User: The target is the DM10 domain of zebrafish EF-hand domain-containing family member C2: DKQVLCFDAYFNEAVPQRREEKYRVRKCKIYFYLEDDTIQVVEPEFKNSGIPQGTLIRRHRIPLPAPKDDCFYNVHHFNINQEVLFYSRNFMITDCDPFTRNFLVKMG

The starting antibody Fv, numbered sequentially along each chain: VH: QVQLQESGPGLVKPSETLSLTCTVSGFSVSSYDWHWVRQAPGKGLEWLGVIYYDGNTIYNTPFTSRLTISVDTSKNQFSLKLSSVTAADTAVYYCARELALYLDHWGQGTLVTVSS VL: EIVLTQSPDFQSVTPKEKVTITCRASQSVFIFLHWYQQKPDQSPKLLIKHATELVSGIPSRFSGSGSGTDFTLTINSLEAEDAATYYCQQGLDERPTFGQGTKLEIK

Folding the sequences together gives this model.
Amino acid sequence: DKQVLCFDAYFNEAVPQRREEKYRVRKCKIYFYLEDDTIQVVEPEFKNSGIPQGTLIRRHRIPLPAPKDDCFYNVHHFNINQEVLFYSRNFMITDCDPFTRNFLVKMG
Amino acid sequence: QVQLQESGPGLVKPSETLSLTCTVSGFSVSSYDWHWVRQAPGKGLEWLGVIYYDGNTIYNTPFTSRLTISVDTSKNQFSLKLSSVTAADTAVYYCARELALYLDHWGQGTLVTVSS
Amino acid sequence: EIVLTQSPDFQSVTPKEKVTITCRASQSVFIFLHWYQQKPDQSPKLLIKHATELVSGIPSRFSGSGSGTDFTLTINSLEAEDAATYYCQQGLDERPTFGQGTKLEIK
Repeated sequence: DKQVLCFDAYFNEAVPQRREEKYRVRKCKIYFYLEDDTIQVVEPEFKNSGIPQGTLIRRHRIPLPAPKDDCFYNVHHFNINQEVLFYSRNFMITDCDPFTRNFLVKMG
Repeated sequence: QVQLQESGPGLVKPSETLSLTCTVSGFSVSSYDWHWVRQAPGKGLEWLGVIYYDGNTIYNTPFTSRLTISVDTSKNQFSLKLSSVTAADTAVYYCARELALYLDHWGQGTLVTVSS
Repeated sequence: EIVLTQSPDFQSVTPKEKVTITCRASQSVFIFLHWYQQKPDQSPKLLIKHATELVSGIPSRFSGSGSGTDFTLTINSLEAEDAATYYCQQGLDERPTFGQGTKLEIK
């Protein structure tokens, strides 16, 4: 039985300079696949857009940041209120679904 | 340091199978994802396919029926076979390692000419 | 298939000038846009990964910017050794693609 953990997360993205400089918060979902430790990040459909959201990071094993970049993320790196650095982007984990919450509690 | 070296015949007759091998040193071939890319003379880079660390493959759409990528872990090598070649398959063939969704190491390339 | 369109196709440049090459993707590739340099009779060499990250050993005159669909490679003070063809490549999709290339020549 293939099980997938689902986390709610966000990252900040600087809007290109010129005129009205600012940043924006982008909400996303992080899927952690327990069968092979692969990770997928998607941006869900937002209100009023009507446009389906797509993949931000396709499913693959993601290395830990330097200097541990010869290792990959595993399930123990994911919890609510933790940040994960996927390449150049920092993702803040804010919540998870009930299955994932129960899994994290059992894991200790 | 990772080093990649392509090898194989430089001349292949039309309708036959082009067969190349990439020898990997510095790391285990089973630890990364490996790509083949080619470049026809005077043209740009064309991605052919990938073999993932778990043995799964994805091929560029035009090559799906003709291309096979495989791995030999005992020799620390991965290979390309392209069947039914024509003059249009004349190119420099590169092997490359994928790290973090980019190709960080490339072989030096080997020219394969398809000619009678 | 994600199509990458580079601009310009060719540019003849004077040393020490600033050079800008653009790459536009047909759909968002987030940060997974990479730049390669290829000198004649050589294999491609990775310059910039993940849109903006300079690869170790690459001169600091090279920089990258952009996210989503519009990306730029900049050479702030061109040197003669930078004469080469430059390619962008997206890695977001399971089938990566390359731009058509931009050839830089020295005047």

Model: All structures and binding effects here are predictions from modelled interfaces, not measurements.

User: What does VL I31→D/G91→Y do?

Model: This candidate ranks far lower than the start, which remains the incumbent. Originally, VL I31 rests against target R89 and the VL G91 backbone hydrogen-bonds to target R58. The edited Fv has no reliable placement, so lost nonpolar contact and crowding by tyrosine are only possible explanations.

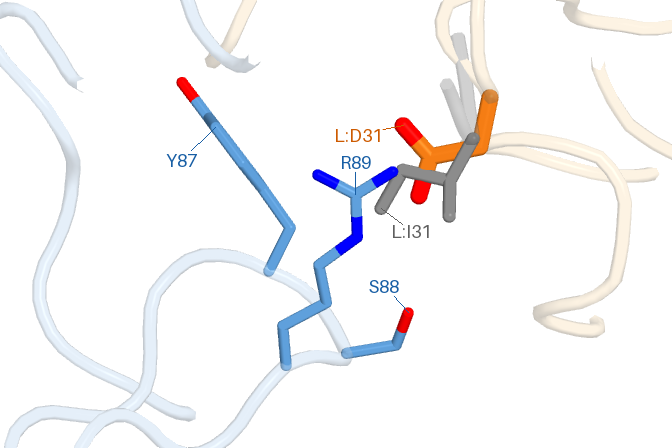
VL I31→D beside target Y87, S88 and R89, with the old side chain gray, the new one orange and target residues blue. Only one of the repeated predictions is pictured each time, with dashes for its possible hydrogen bonds; some don't hold up in repeat predictions, and the text doesn't count them.

User: How about VH Y53→R with VL F30→Y?

Model: It ranks level with the incumbent and is not kept. VH R53 adds contact with target D36 but puts a positive charge near target R61. VL F30 lies against target F11, L56, I57 and R89, whereas tyrosine retains only R89. The binder also shifts, and gains and losses may cancel.

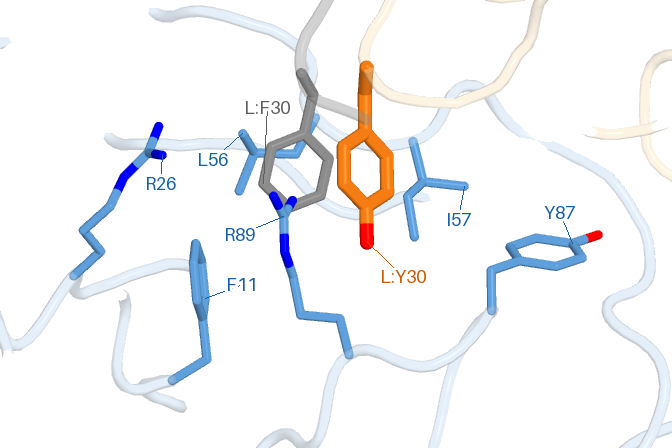
VL F30→Y with target F11, L56, I57 and R89.

User: And VL F30→Q/E94→W?

Model: Predicted binding is much weaker. Glutamine removes the ring covering target F11, L56 and I57, while tryptophan adds bulk where VL E94 only grazes target R58. Either could be responsible, and the new complex is too uncertain to interpret.

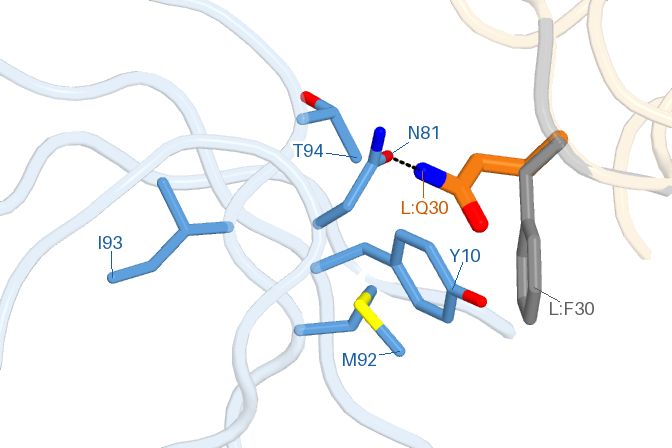
VL F30→Q, with the old binder overlaid on the new pose, near target Y10, M92 and I93.

User: What happens with VL H50→V/G91→S?

Model: It scores above the start and becomes the incumbent. Valine still meets target Y87, and serine preserves the backbone hydrogen bond to target R58. VH A100 now reaches target P63 and VL I31 reaches target Y87. That extra packing may outweigh losses such as the salt bridge from VH E98 to target R58, though neither edit can be credited alone.

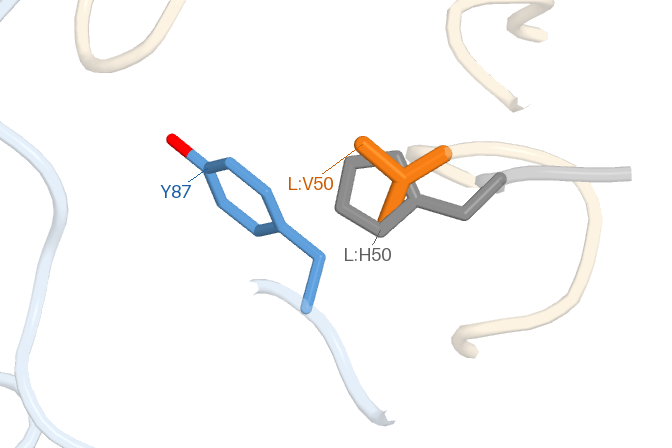
VL H50→V beside target Y87.

User: What about VH S30→R/Y53→R with VL F30→Y/L92→Q?

Model: This candidate is predicted to bind more tightly, and all four edits carry forward. VH Y53 hydrogen-bonds to target D36; arginine bonds to that residue's backbone and also lies against target R61 despite their like charges. VH position 30 makes no lasting contact either way.

VL Y30 gives up target F11 and I57 but gains a hydrogen bond to target R89. VL Q92 trades leucine's packing against target L56 for a backbone hydrogen bond to target R58. The new polar contacts plausibly help, but the gain belongs to the group.

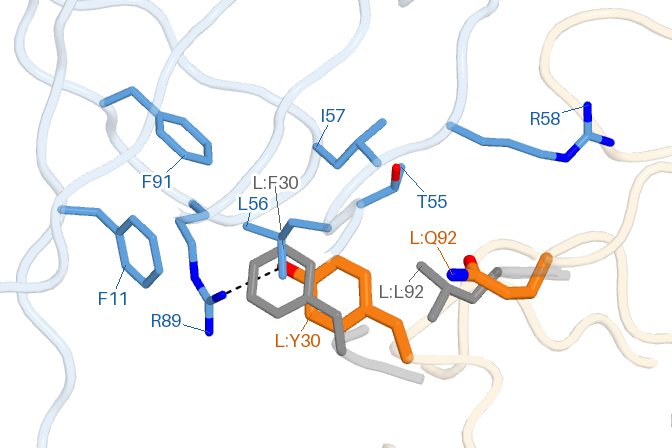
VL F30→Y/L92→Q with target L56, I57, R58 and R89.

User: How does VH R53→Q/L99→E/A100→S with VL D93→Q fare?

Model: It is predicted to be severely damaging. VH Q53 lets go of target D36 and R61, and VH S31 loses its backbone bond to R61. VH E99 only skims target F72, where leucine sits snugly, suggesting that a carboxylate suits this aromatic surface poorly. VH S100 still meets target P63, and the VL Q93 backbone bonds to target R58, apparently without compensating.

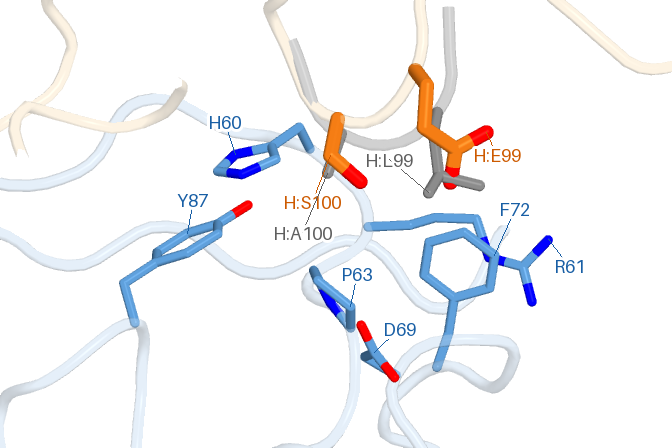
VH L99→E/A100→S with target R61, P63 and F72.

User: And VH R53→H/A100→R/L101→S?

Model: It scores far below the incumbent, with no dependable binding geometry. Besides replacing VH R53, it puts a long, charged side chain where alanine meets target P63 and removes the leucine lying against target R58 and H60. Any of these could hurt.

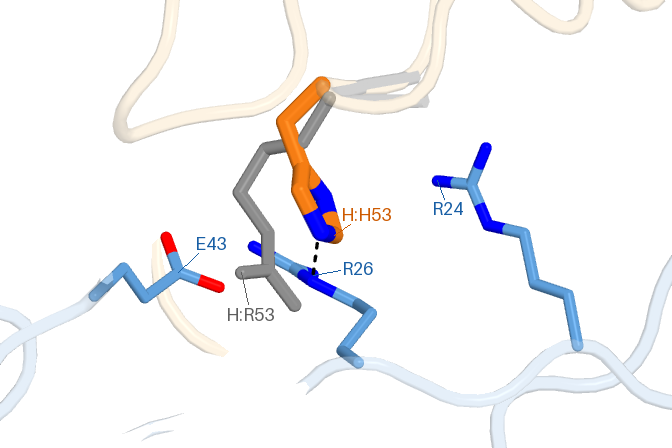
VH R53→H, with the old binder overlaid on the new pose, near target R24, R26 and E43.

User: What does VL F32→W/E53→L give?

Model: Weaker predicted binding. Tryptophan touches target I57, H60 and Y87 just as phenylalanine does, and leucine makes fuller contact with Y87 than glutamate. However, VL Y30 and I31 lose their packing against target R89 and Y87, respectively, so the larger ring may be displacing its neighbours.

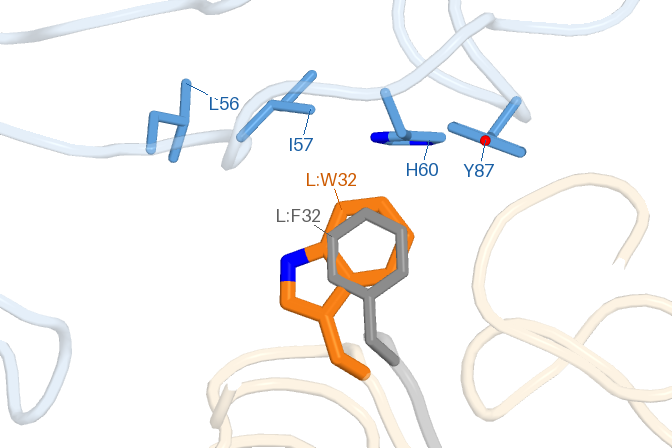
VL F32→W with target I57, H60 and Y87.

User: How about VH R53→W/L99→W with VL F32→L/E53→I?

Model: This candidate ranks lower. VH W99 spans target D70 and F72, and VL I53 reaches target Y87. But VH W53 holds none of arginine's contacts, and VL L32 merely brushes target I57 and R58 where phenylalanine covers I57, H60 and Y87. Hydrogen bonds to target R61 and R89 also disappear, and the losses seem to dominate.

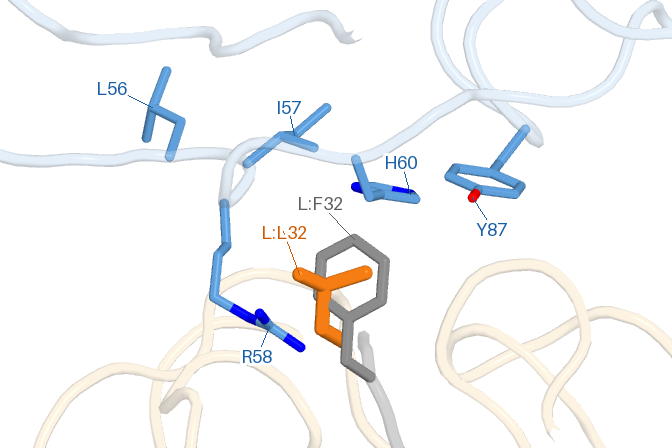
VL F32→L with target I57, R58, H60 and Y87.

User: What happens with VH Y32→F/D54→N?

Model: The pair is predicted to be tolerated, with no gain, so the incumbent stays. Either ring at VH position 32 rests on target F72, suggesting that the hydroxyl is dispensable. Neither residue at VH position 54 engages the target consistently.

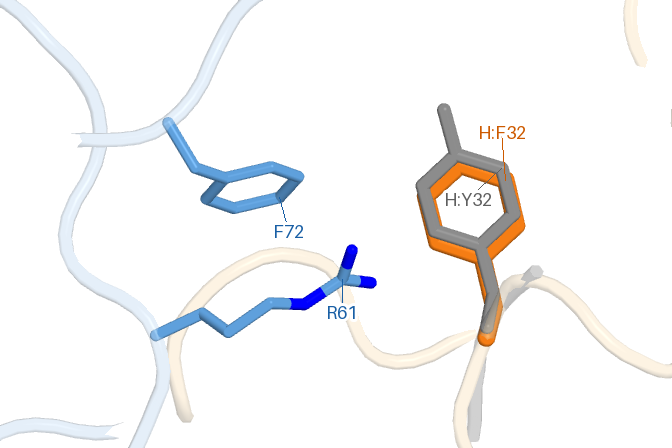
VH Y32→F beside target R61 and F72.

User: And VH D54→N with VL S91→G?

Model: Predicted binding is about the same, and neither edit is kept. VH N54 only grazes target E35. VL position 91 bonds to target R58 through its backbone, which may be why glycine serves as well as serine.

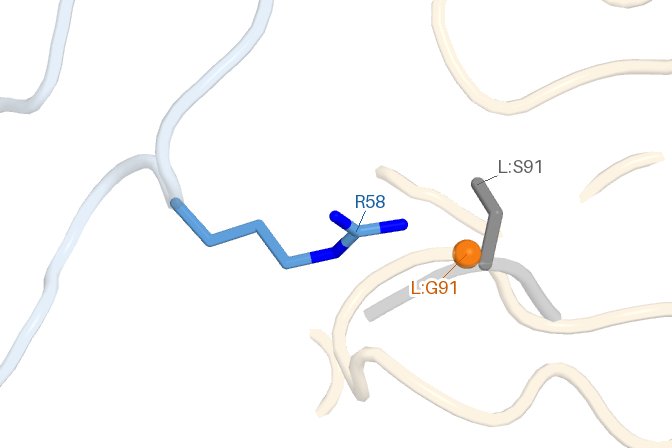
VL S91→G beside target R58.

User: What about VH D54→N with VL V50→H/S91→G?

Model: It ranks higher and becomes the incumbent. Histidine, like valine, lies against target Y87. VH A100 now joins it there, VL Y30 exchanges packing against target R89 for I57, and VL Q92 bonds to the target L56 backbone.

Only VL V50→H separates this candidate from the previous one, so histidine appears to help here, perhaps because its ring suits Y87. Yet the opposite edits at VL 50 and 91 together improve the starting design, so the preference seems to depend on the surrounding residues.

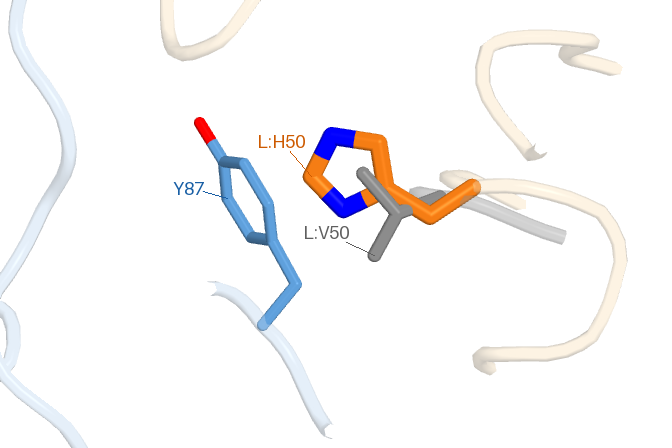
VL V50→H beside target Y87.

User: How does VH R30→S/Y52→F/R53→S with VL Y30→F fare?

Model: It is predicted to bind far more weakly. VH S53 loses arginine's contacts with target D36 and R61, and VL Q92 loses its bond to the target R58 backbone. VH positions 30 and 52 have little or no contact before or after. VL F30 recovers target F11 and R89, and the VH E98 salt bridge to target R58 returns, but these apparently cannot make up the difference.

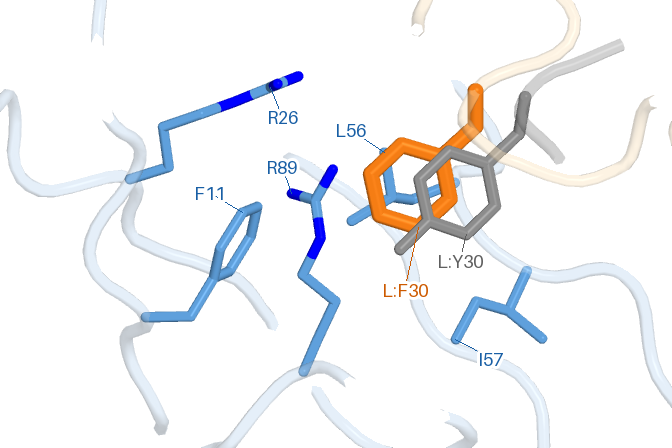
VL Y30→F with target F11, L56, I57 and R89.

User: And VH R30→S with VL Y30→F/I31→P?

Model: It scores below the incumbent. VL F30 leaves target L56 and I57 and only skims R89, while VL P31 loses isoleucine's contact with target Y87. VL Q92 also loses bonds to the target backbone. Proline may distort the light-chain loop, though its effect is not isolated. VH position 30 still has no stable contact to explain any contribution.

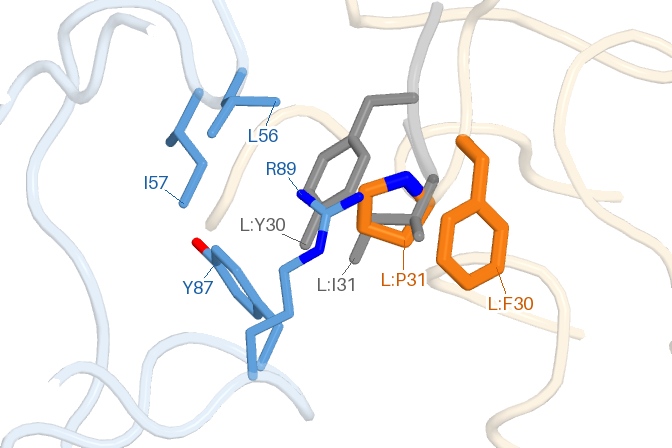
VL Y30→F/I31→P with target L56, I57, Y87 and R89.

User: Which design ranks highest overall?

Model: The one carrying VH S30→R/Y53→R/D54→N and VL F30→Y/L92→Q. It ranks far above the start and has a confidently predicted interface: VH: QVQLQESGPGLVKPSETLSLTCTVSGFSVRSYDWHWVRQAPGKGLEWLGVIYRNGNTIYNTPFTSRLTISVDTSKNQFSLKLSSVTAADTAVYYCARELALYLDHWGQGTLVTVSS VL: EIVLTQSPDFQSVTPKEKVTITCRASQSVYIFLHWYQQKPDQSPKLLIKHATELVSGIPSRFSGSGSGTDFTLTINSLEAEDAATYYCQQGQDERPTFGQGTKLEIK

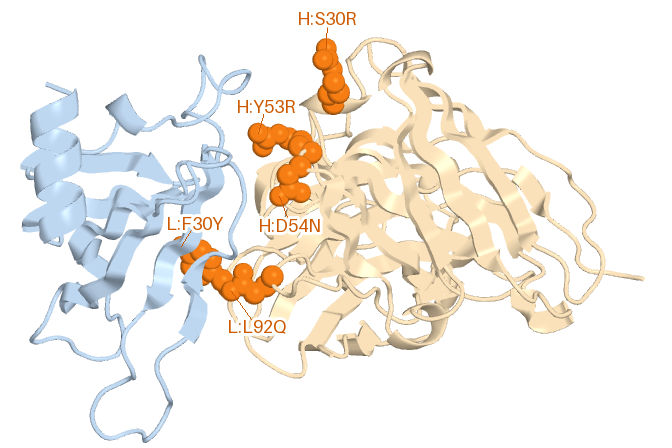
The whole final complex, with the target pale blue, the binder pale orange and side chains that differ from the start as orange spheres.

User: What does this target want from a binder?

Model: The predictions favor rings and nonpolar side chains over target L56, I57 and Y87, supplied by VL Y30, I31, F32 and H50. They also favor VH L99 on target F72, a small VH A100 against target P63 and Y87, and VH L101 on target H60.

Polar recognition relies heavily on backbone atoms. The VL 91–93 backbone holds target R58, with glycine or serine fitting position 91, while VL Q92 bonds to the backbone of target T55, L56 and R58. The VH S31 backbone bonds to target R61, and the long VH R53 lies against R61 while reaching the target D36 backbone.

Candidates rank lower when they put charged or polar residues at VH 99–101, replace VH R53, lose the ring at VL 30, place aspartate or proline at VL 31, resize VL F32 or add a large ring at VL 91. Each of these comes with other edits, so they are cautions rather than isolated effects.